Scientist: The starting design is a nanobody against an RNA polymerase alpha subunit C-terminal domain-containing protein from Burkholderiaceae.

The target sequence is MKRRTSLTIGVNSTLDELESARMYIDHLVEKAKQPPSVTRPATKLPRLAALGMAKSVTNALRDAEITTVDALVKHSVQTLLHVPGLGMKSILQIQQALSERGLALHNGDTHP

The starting nanobody is EVQLVESGGGLVQAGGSLRLSCVASGITISNHAMAWYRQPPGNERDWVATIYGTELYYADSVKGRFTVSRDNAKNTLYLQMNSLEPEDTATYYCWDEDEDIWGQGTLVTVSS

The predicted pose of the binder on its target:
Amino acid sequence: MKRRTSLTIGVNSTLDELESARMYIDHLVEKAKQPPSVTRPATKLPRLAALGMAKSVTNALRDAEITTVDALVKHSVQTLLHVPGLGMKSILQIQQALSERGLALHNGDTHP
Amino acid sequence: EVQLVESGGGLVQAGGSLRLSCVASGITISNHAMAWYRQPPGNERDWVATIYGTELYYADSVKGRFTVSRDNAKNTLYLQMNSLEPEDTATYYCWDEDEDIWGQGTLVTVSS
């Protein structure tokens, strides 16, 4: 039995109902989004240099060819530990800087 | 003068064990983020293990065989290497992230 092929909302829906519907749609979109690239470039990611990290951290990332925030958020704590010059204090700084912009490293393993 | 000095390397047969030491002078390392790296002949330096506070991280290639530890009374970082294989042959370096200094390395050669 098919459960749900549509959502019912309208101009008379409450804000709570609209927020719930949006969250559910966002969940479905994430679940359906396989790795096709697409274009969702609606969000402007900050430049790597604008994250406000120490120069040594930014330089270590650039030396490892991690030159954009988009590339950076694809890494986890474990994979960043492979970058020479990045240790746990640097990675905590990266996590802090990303968190201030609503971003995070990949895979939520994240916590120290 | 602040420096790190590794020792304990040498020639060992496959299946054997070695313990490397990294003695720090001019600084106290008890609360520092510290790591071991290794550079196989002809290759780039590669991350091995990290210690920060009570947190320990290991590269997948050494998990279960290597153990990083620290003796605060001796101001020394250790790497216990068990079940050594020829692919563990490398110069091993310790790194103090807080001071951004490297030791000069100690050579480990594992013969088959």

How does it sit on the target?

Colleague: Every structure and binding outcome here is predicted, and none is measured. Numbering runs sequentially along each chain, not by an antibody scheme.

The binder's framework Tyr37 hydrogen-bonds to the backbone of target Leu81 and Val83, while its Trp47 lies against target Gln78, Leu81 and His82. In CDR2, Thr50 meets target Leu81, Tyr52 meets Met88 and Lys89, and Tyr57 meets Val77, Leu81 and Met88. In CDR3, Trp95 covers the target loop from Gly85 to Gly87. Binder Glu97 hydrogen-bonds to the target backbone from Gly87 to Ser90 and to the Ser90 side chain, and binder Asp98 forms a salt bridge with target Lys89.

Scientist: Each round swaps binder residues in the parent sequence, meaning the best design so far. Does Tyr52Arg with Asp98Ser retain, exceed or fall short of its binding?

Colleague: It falls far short in the prediction. The variant has no reliable placement on the target. Serine gives up the charge that pairs with target Lys89, and arginine brings a positive charge near that same lysine. Either could be responsible, and the starting design stays.

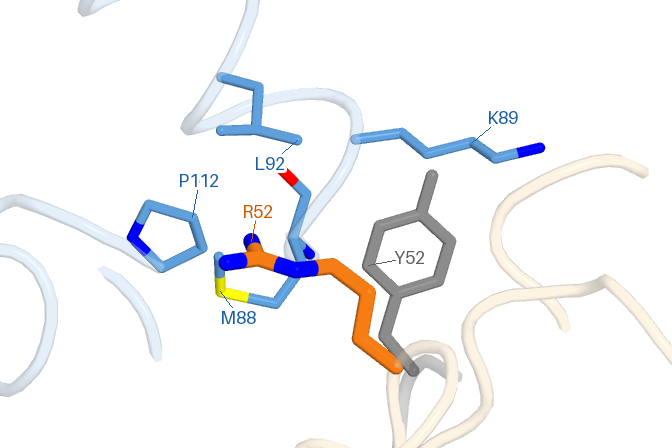
Tyr52Arg is overlaid on the earlier pose near target Met88 and Lys89, with the old side chain gray, the new one orange and target residues blue. The close-ups each come from a single predicted structure, whose polar contacts are dashed; the text follows the consensus of the predictions, so the two can differ.

Scientist: What is the expected affinity change for Tyr52Phe?

Colleague: None to speak of, so it is not kept. Without its hydroxyl, the ring still touches target Met88 and trades Lys89 for Met23, His27 and Leu92. The hydroxyl appears dispensable.

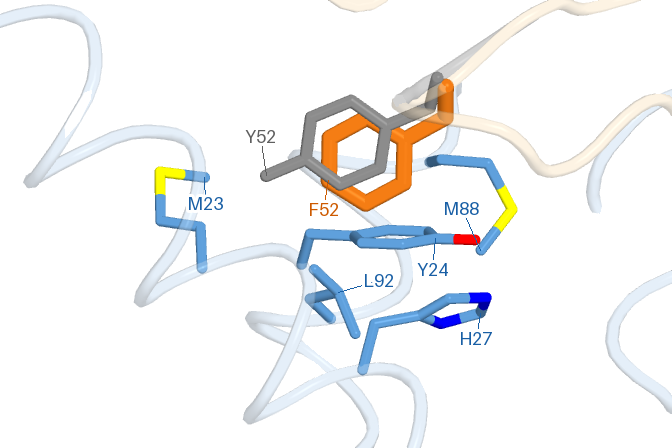
Tyr52Phe is shown in the new pose among target Met23, His27, Met88 and Leu92.

Scientist: Does Asn31Glu favour or disfavour binding?

Colleague: It is predicted to do neither. This CDR1 position makes no lasting contact with either side chain, so the added charge probably finds no partner. Asparagine stays.

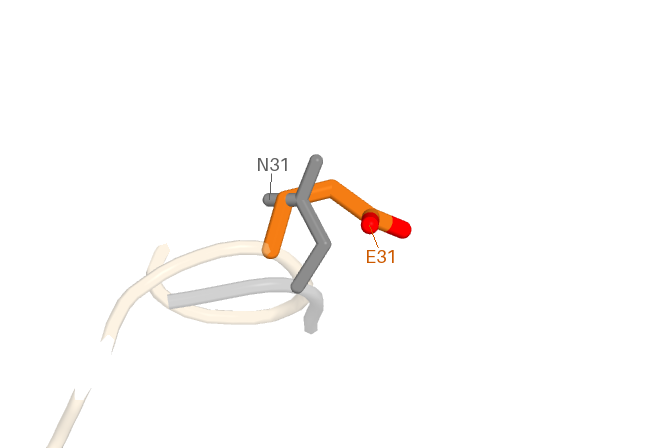
Asn31Glu is shown with no target residue close enough to draw.

Scientist: Would Glu55Gln with Glu99Asp be preferred over the parent sequence?

Colleague: No, neither design is predicted to bind better. The binder shifts, but its residue 55 only grazes target Met88 before and after, and its residue 99 has no steady partner. Neither swap is carried forward.

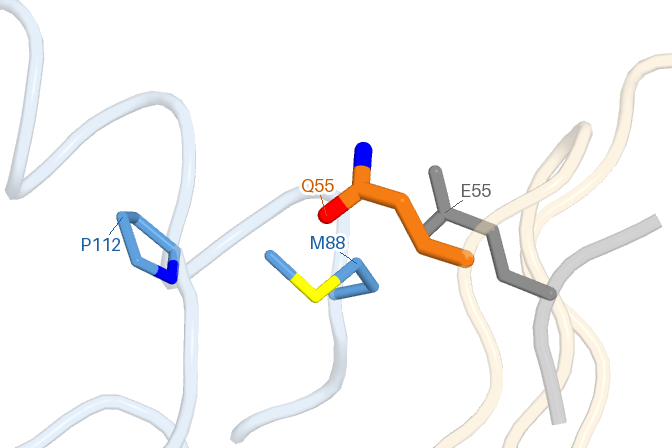
Glu55Gln is shown near target Met88 and Pro112.

Scientist: Does Glu97Tyr weaken or strengthen the association?

Colleague: It greatly weakens the modelled association, and no dependable pose remains. Binder Glu97 sits where the target loop at Gly87 enters a helix. The start of a helix exposes backbone NH groups that suit a carboxylate, and a bulky, neutral tyrosine probably cannot satisfy them in the same way.

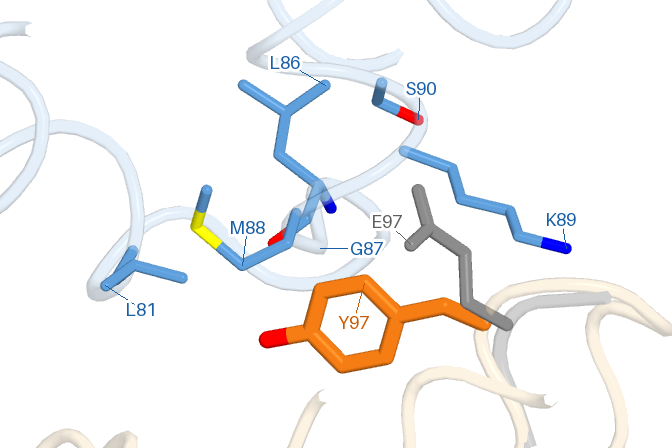
Glu97Tyr is overlaid on the earlier pose beside target Leu86 through Ser90.

Scientist: Does Glu55His with Asp98Glu match, exceed or fall short of the parent sequence?

Colleague: It matches it in predicted binding, and is not adopted. Binder His55 reaches target Glu19 and Met23 with no evident net benefit. Binder Glu98 preserves the salt bridge to target Lys89, suggesting that either acid can serve there.

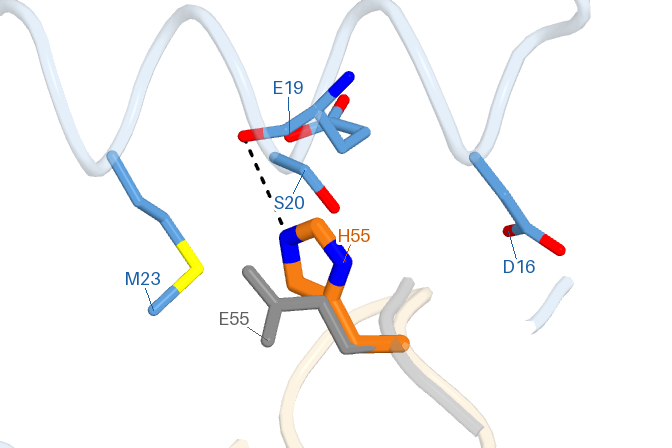
Glu55His is shown in the new pose near target Glu19 and Met23.

Scientist: What affinity change is expected from Asn31Lys with Glu97Gly?

Colleague: A large decrease, with no trustworthy placement. Glycine removes the side chain that bonds to the start of the target helix. That is the likelier cause, since binder Asn31 has no steady contact, though this pair does not isolate it.

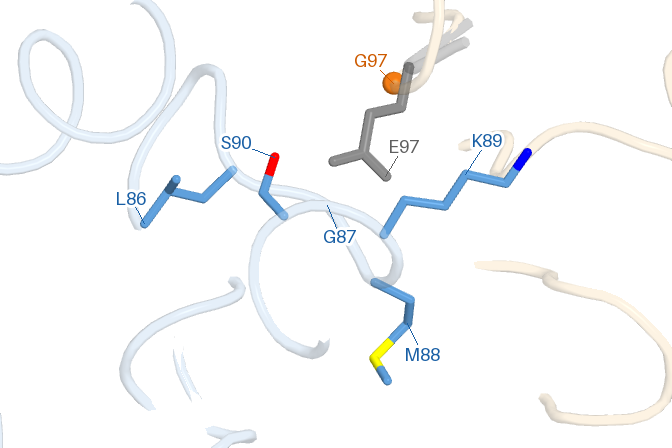
Glu97Gly is overlaid on the earlier pose beside target Leu86 through Ser90.

Scientist: Is Glu97Pro favourable or unfavourable for binding?

Colleague: Strongly unfavourable, by prediction. Its contacts are uncertain because no convincing pose emerges, but a proline side chain cannot accept hydrogen bonds from target Gly87 through Ser90. It may also distort CDR3.

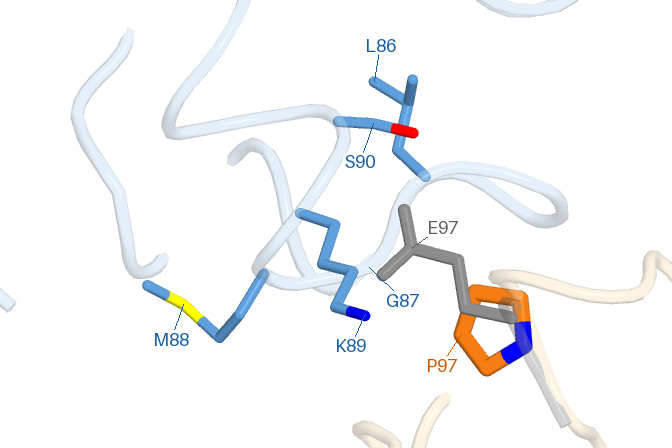
Glu97Pro is laid onto the earlier pose next to target Gly87, Met88, Lys89 and Ser90.

Scientist: Would Asp98Tyr be preferred for engaging the target?

Colleague: No, the parent sequence is predicted to bind far better. The variant cannot be placed reliably, and tyrosine cannot replace the salt bridge to target Lys89. Alongside the serine and glutamate variants, this suggests that binder position 98 needs a negative charge.

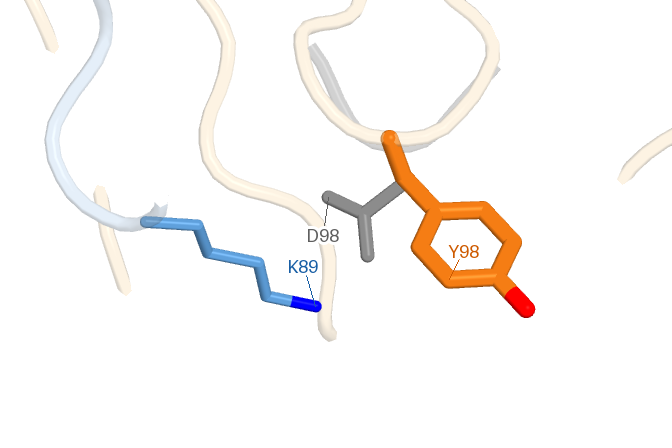
Asp98Tyr is overlaid on the earlier pose beside target Lys89.

Scientist: Does Tyr52Ile with Glu55Gln weaken or strengthen the association?

Colleague: It strengthens the predicted association greatly, and this becomes the parent sequence. Binder Ile52 rests against target Lys89, while binder Gln55 has no steady contact. The pose shifts, bringing binder Trp47 and Thr50 onto target Met88 and binder Tyr57 onto target Leu92. In exchange, Trp47 leaves target Gln78 and His82, and binder Tyr37 loses its bond to the target Leu81 backbone.

The smaller, branched isoleucine may let its neighbours settle around target Met88. Glu55Gln made little difference in its earlier pairing, which points toward Ile52, but that swap is not tested alone.

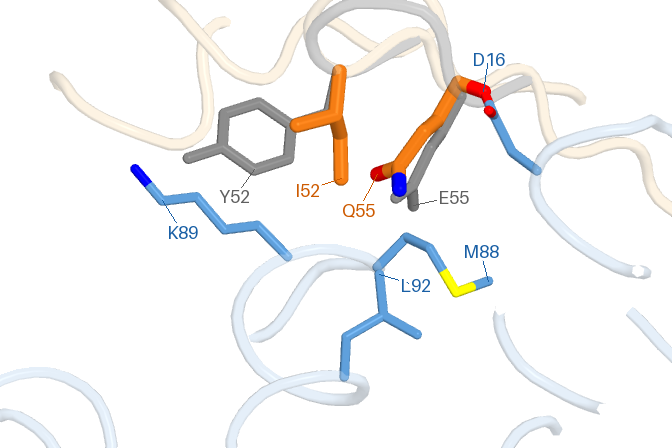
Tyr52Ile and Glu55Gln are shown in the new pose with target Met88, Lys89 and Leu92.

Scientist: Does Ile52Tyr with Gln55Asp retain, exceed or fall short of that binding?

Colleague: It is computed to fall far short. The binder takes a different pose, with Tyr52 against target Met23, His27, Met88, Lys89 and Leu92. Binder Asp55 hydrogen-bonds to target His27 and forms a salt bridge with Lys31. These added contacts do not explain the loss, though the restored ring may prevent the previous fit. Ile52 and Gln55 stay.

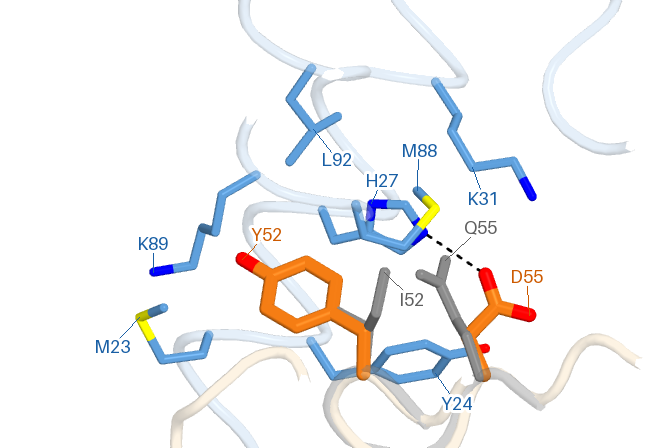
Ile52Tyr and Gln55Asp are shown in the new pose with target Met23, His27, Lys31, Met88 and Lys89.

Scientist: What is the expected affinity change for Tyr57Arg?

Colleague: A large decrease. The tyrosine lies on target Met88 and Leu92, whereas arginine hydrogen-bonds to Gln78 and touches Leu81. The binder shifts, its Trp47 and Thr50 lose target Met88, and its Ile52 loses target Lys89. A flexible, charged side chain seems a poor cover for the hydrophobic patch.

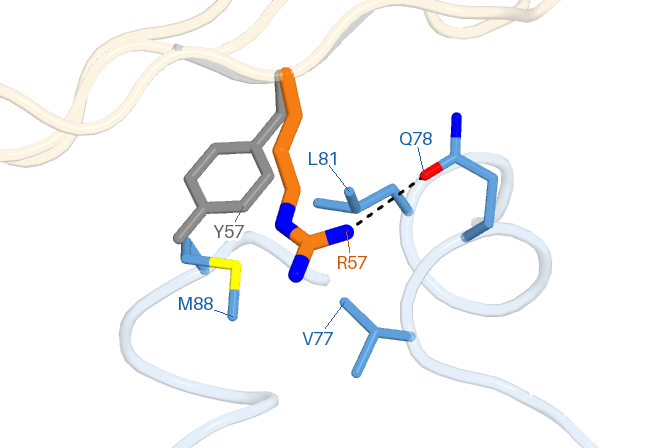
Tyr57Arg is shown in the new pose with target Val77, Gln78, Leu81 and Met88.

Scientist: Does Tyr57Trp favour or disfavour binding?

Colleague: It favours binding in the prediction, and joins the parent sequence. Tryptophan keeps the contacts with target Met88 and Leu92, and binder Tyr37 regains its hydrogen bond to the target Leu81 backbone. The broader ring plausibly covers those nonpolar side chains more fully.

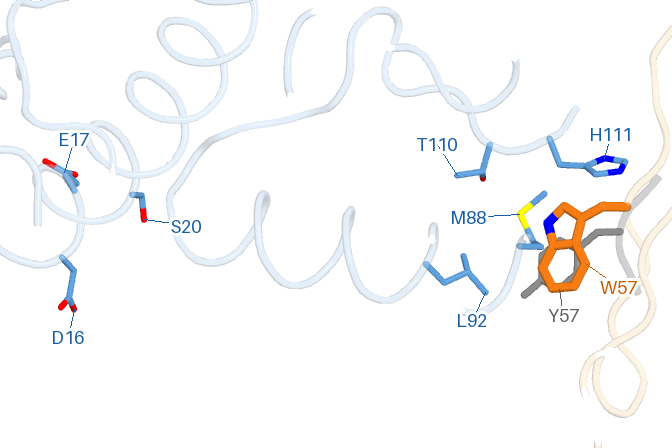
Tyr57Trp is shown with nearby target residues, including Met88 and Leu92.

Scientist: Would Trp95Tyr with Glu97Asp be preferred over this parent sequence?

Colleague: No, the parent sequence is expected to bind far better. The variant has no reliable pose. Tyrosine offers a smaller ring to target Gly85 through Gly87, and aspartate keeps the charge but may not reach the helix backbone. This round cannot separate the two effects.

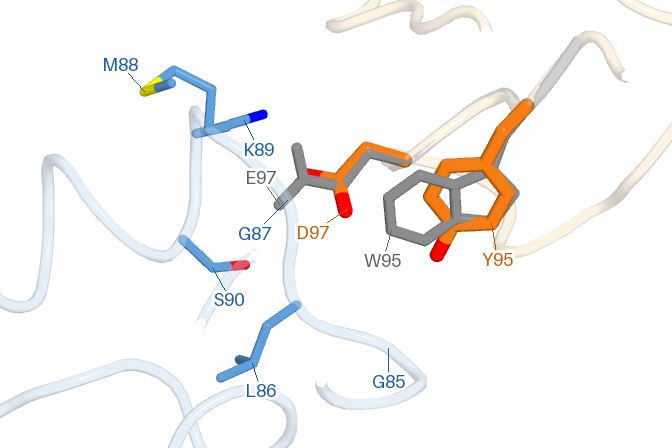
Trp95Tyr and Glu97Asp are overlaid on the earlier pose along target Gly85 through Ser90.

Scientist: Does Thr50Ser weaken or strengthen the association?

Colleague: Neither, as modelled. Threonine rests against target Met88 and serine only brushes it, so the lost methyl group seems to contribute little. The binder keeps Thr50.

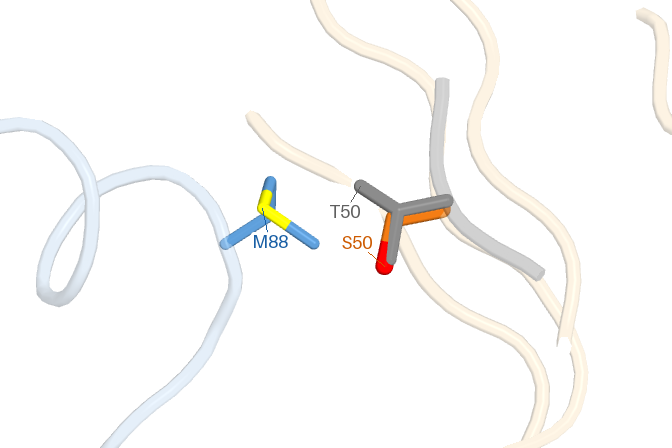
Thr50Ser is shown beside target Met88.

Scientist: Does Leu56Ile retain, exceed or fall short of the parent sequence's binding?

Colleague: It retains the predicted binding. Although next to binder Trp57, neither side chain holds a contact with the target, which probably explains the indifference. Leucine stays.

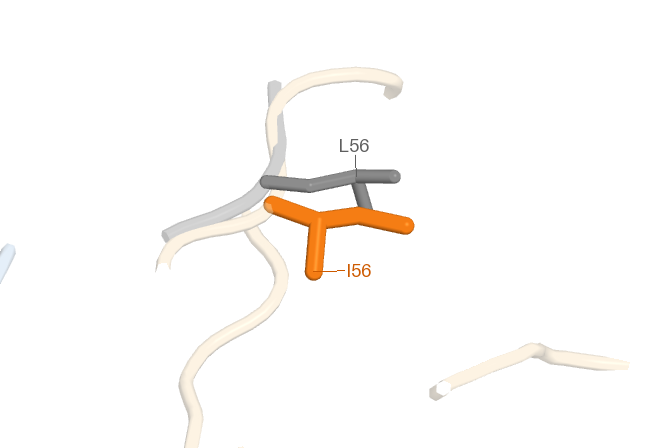
Leu56Ile is shown with no target residue near enough to draw.

Scientist: What affinity change is expected for Leu56Thr with Glu97Asp?

Colleague: A large decrease, without a dependable pose. Binder Leu56 has no steady target contact, and both variants carrying Asp97 fare badly. That suggests the carboxylate needs glutamate's length to reach the target backbone, although Glu97Asp is never tested alone.

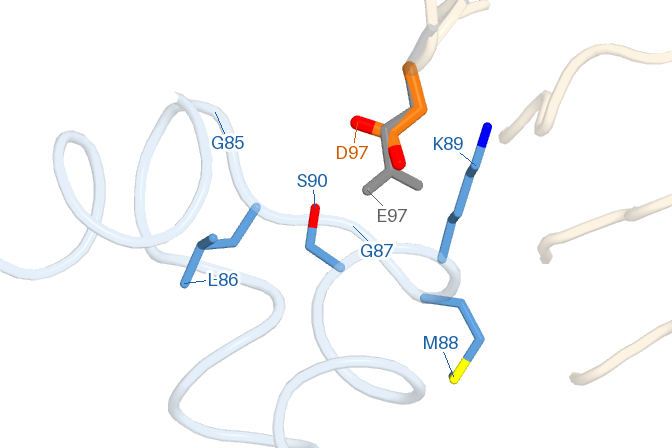
Glu97Asp is overlaid on the earlier pose beside target Gly85 through Ser90.

Scientist: Does Ala33Glu favour or disfavour binding?

Colleague: It strongly disfavours predicted binding. Alanine touches target Lys89, while glutamate lies along Gly87 through Lys89 and bonds to the backbone of Met88 and Lys89. The pose shifts, and binder Tyr37 gains contacts with target Val83, Pro84 and Leu86. However, binder Trp47 and Thr50 lose target Met88, and binder Trp57 loses target Leu92. The new acid may compete for the site that binder Glu97 uses and pull the hydrophobic surfaces apart.

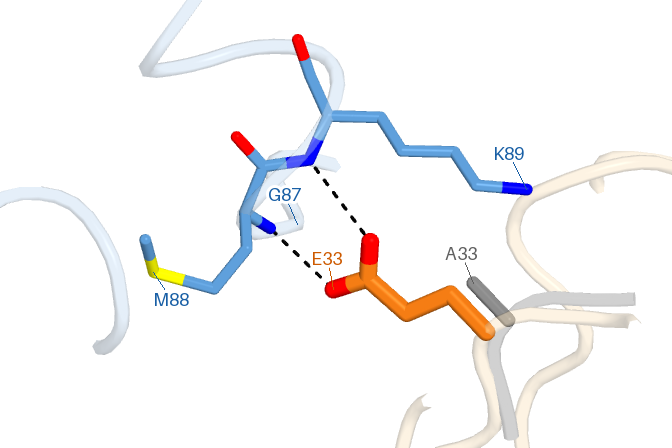
Ala33Glu is shown with target Gly87, Met88 and Lys89.

Scientist: Which design is best overall?

Colleague: The one carrying Tyr52Ile, Glu55Gln and Tyr57Trp, which has a confidently modelled interface and is predicted to bind far better than the start.

Its sequence is EVQLVESGGGLVQAGGSLRLSCVASGITISNHAMAWYRQPPGNERDWVATIIGTQLWYADSVKGRFTVSRDNAKNTLYLQMNSLEPEDTATYYCWDEDEDIWGQGTLVTVSS

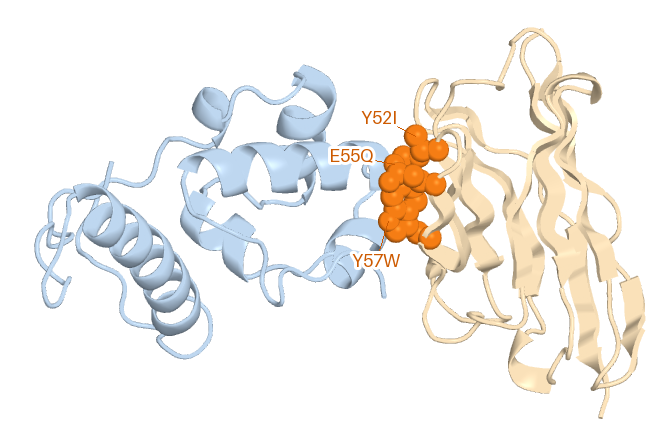
The whole final complex shows the target in pale blue and the binder in pale orange, with side chains that differ from the start as orange spheres.

Scientist: What does this target want from a binder?

Colleague: The predictions favour glutamate at binder position 97, bonding to the backbone of target Gly87 through Ser90, and an acid at binder position 98 for target Lys89. Beside these, they favour nonpolar cover for target Met88 and Leu92, with tryptophan the best residue tried at binder position 57 and, less certainly, a compact isoleucine at 52. Binder Trp47, Tyr37 and Trp95 also line the interface, though their individual contributions are untested. Binder positions 31, 50, 55, 56 and 99 tolerate at least some change.

The predictions argue against replacing binder Glu97, probably even with aspartate, removing the charge at 98, or placing arginine at 57 or glutamate at 33. New polar contacts appear to be a poor trade when they draw the binder away from target Met88 and Leu92.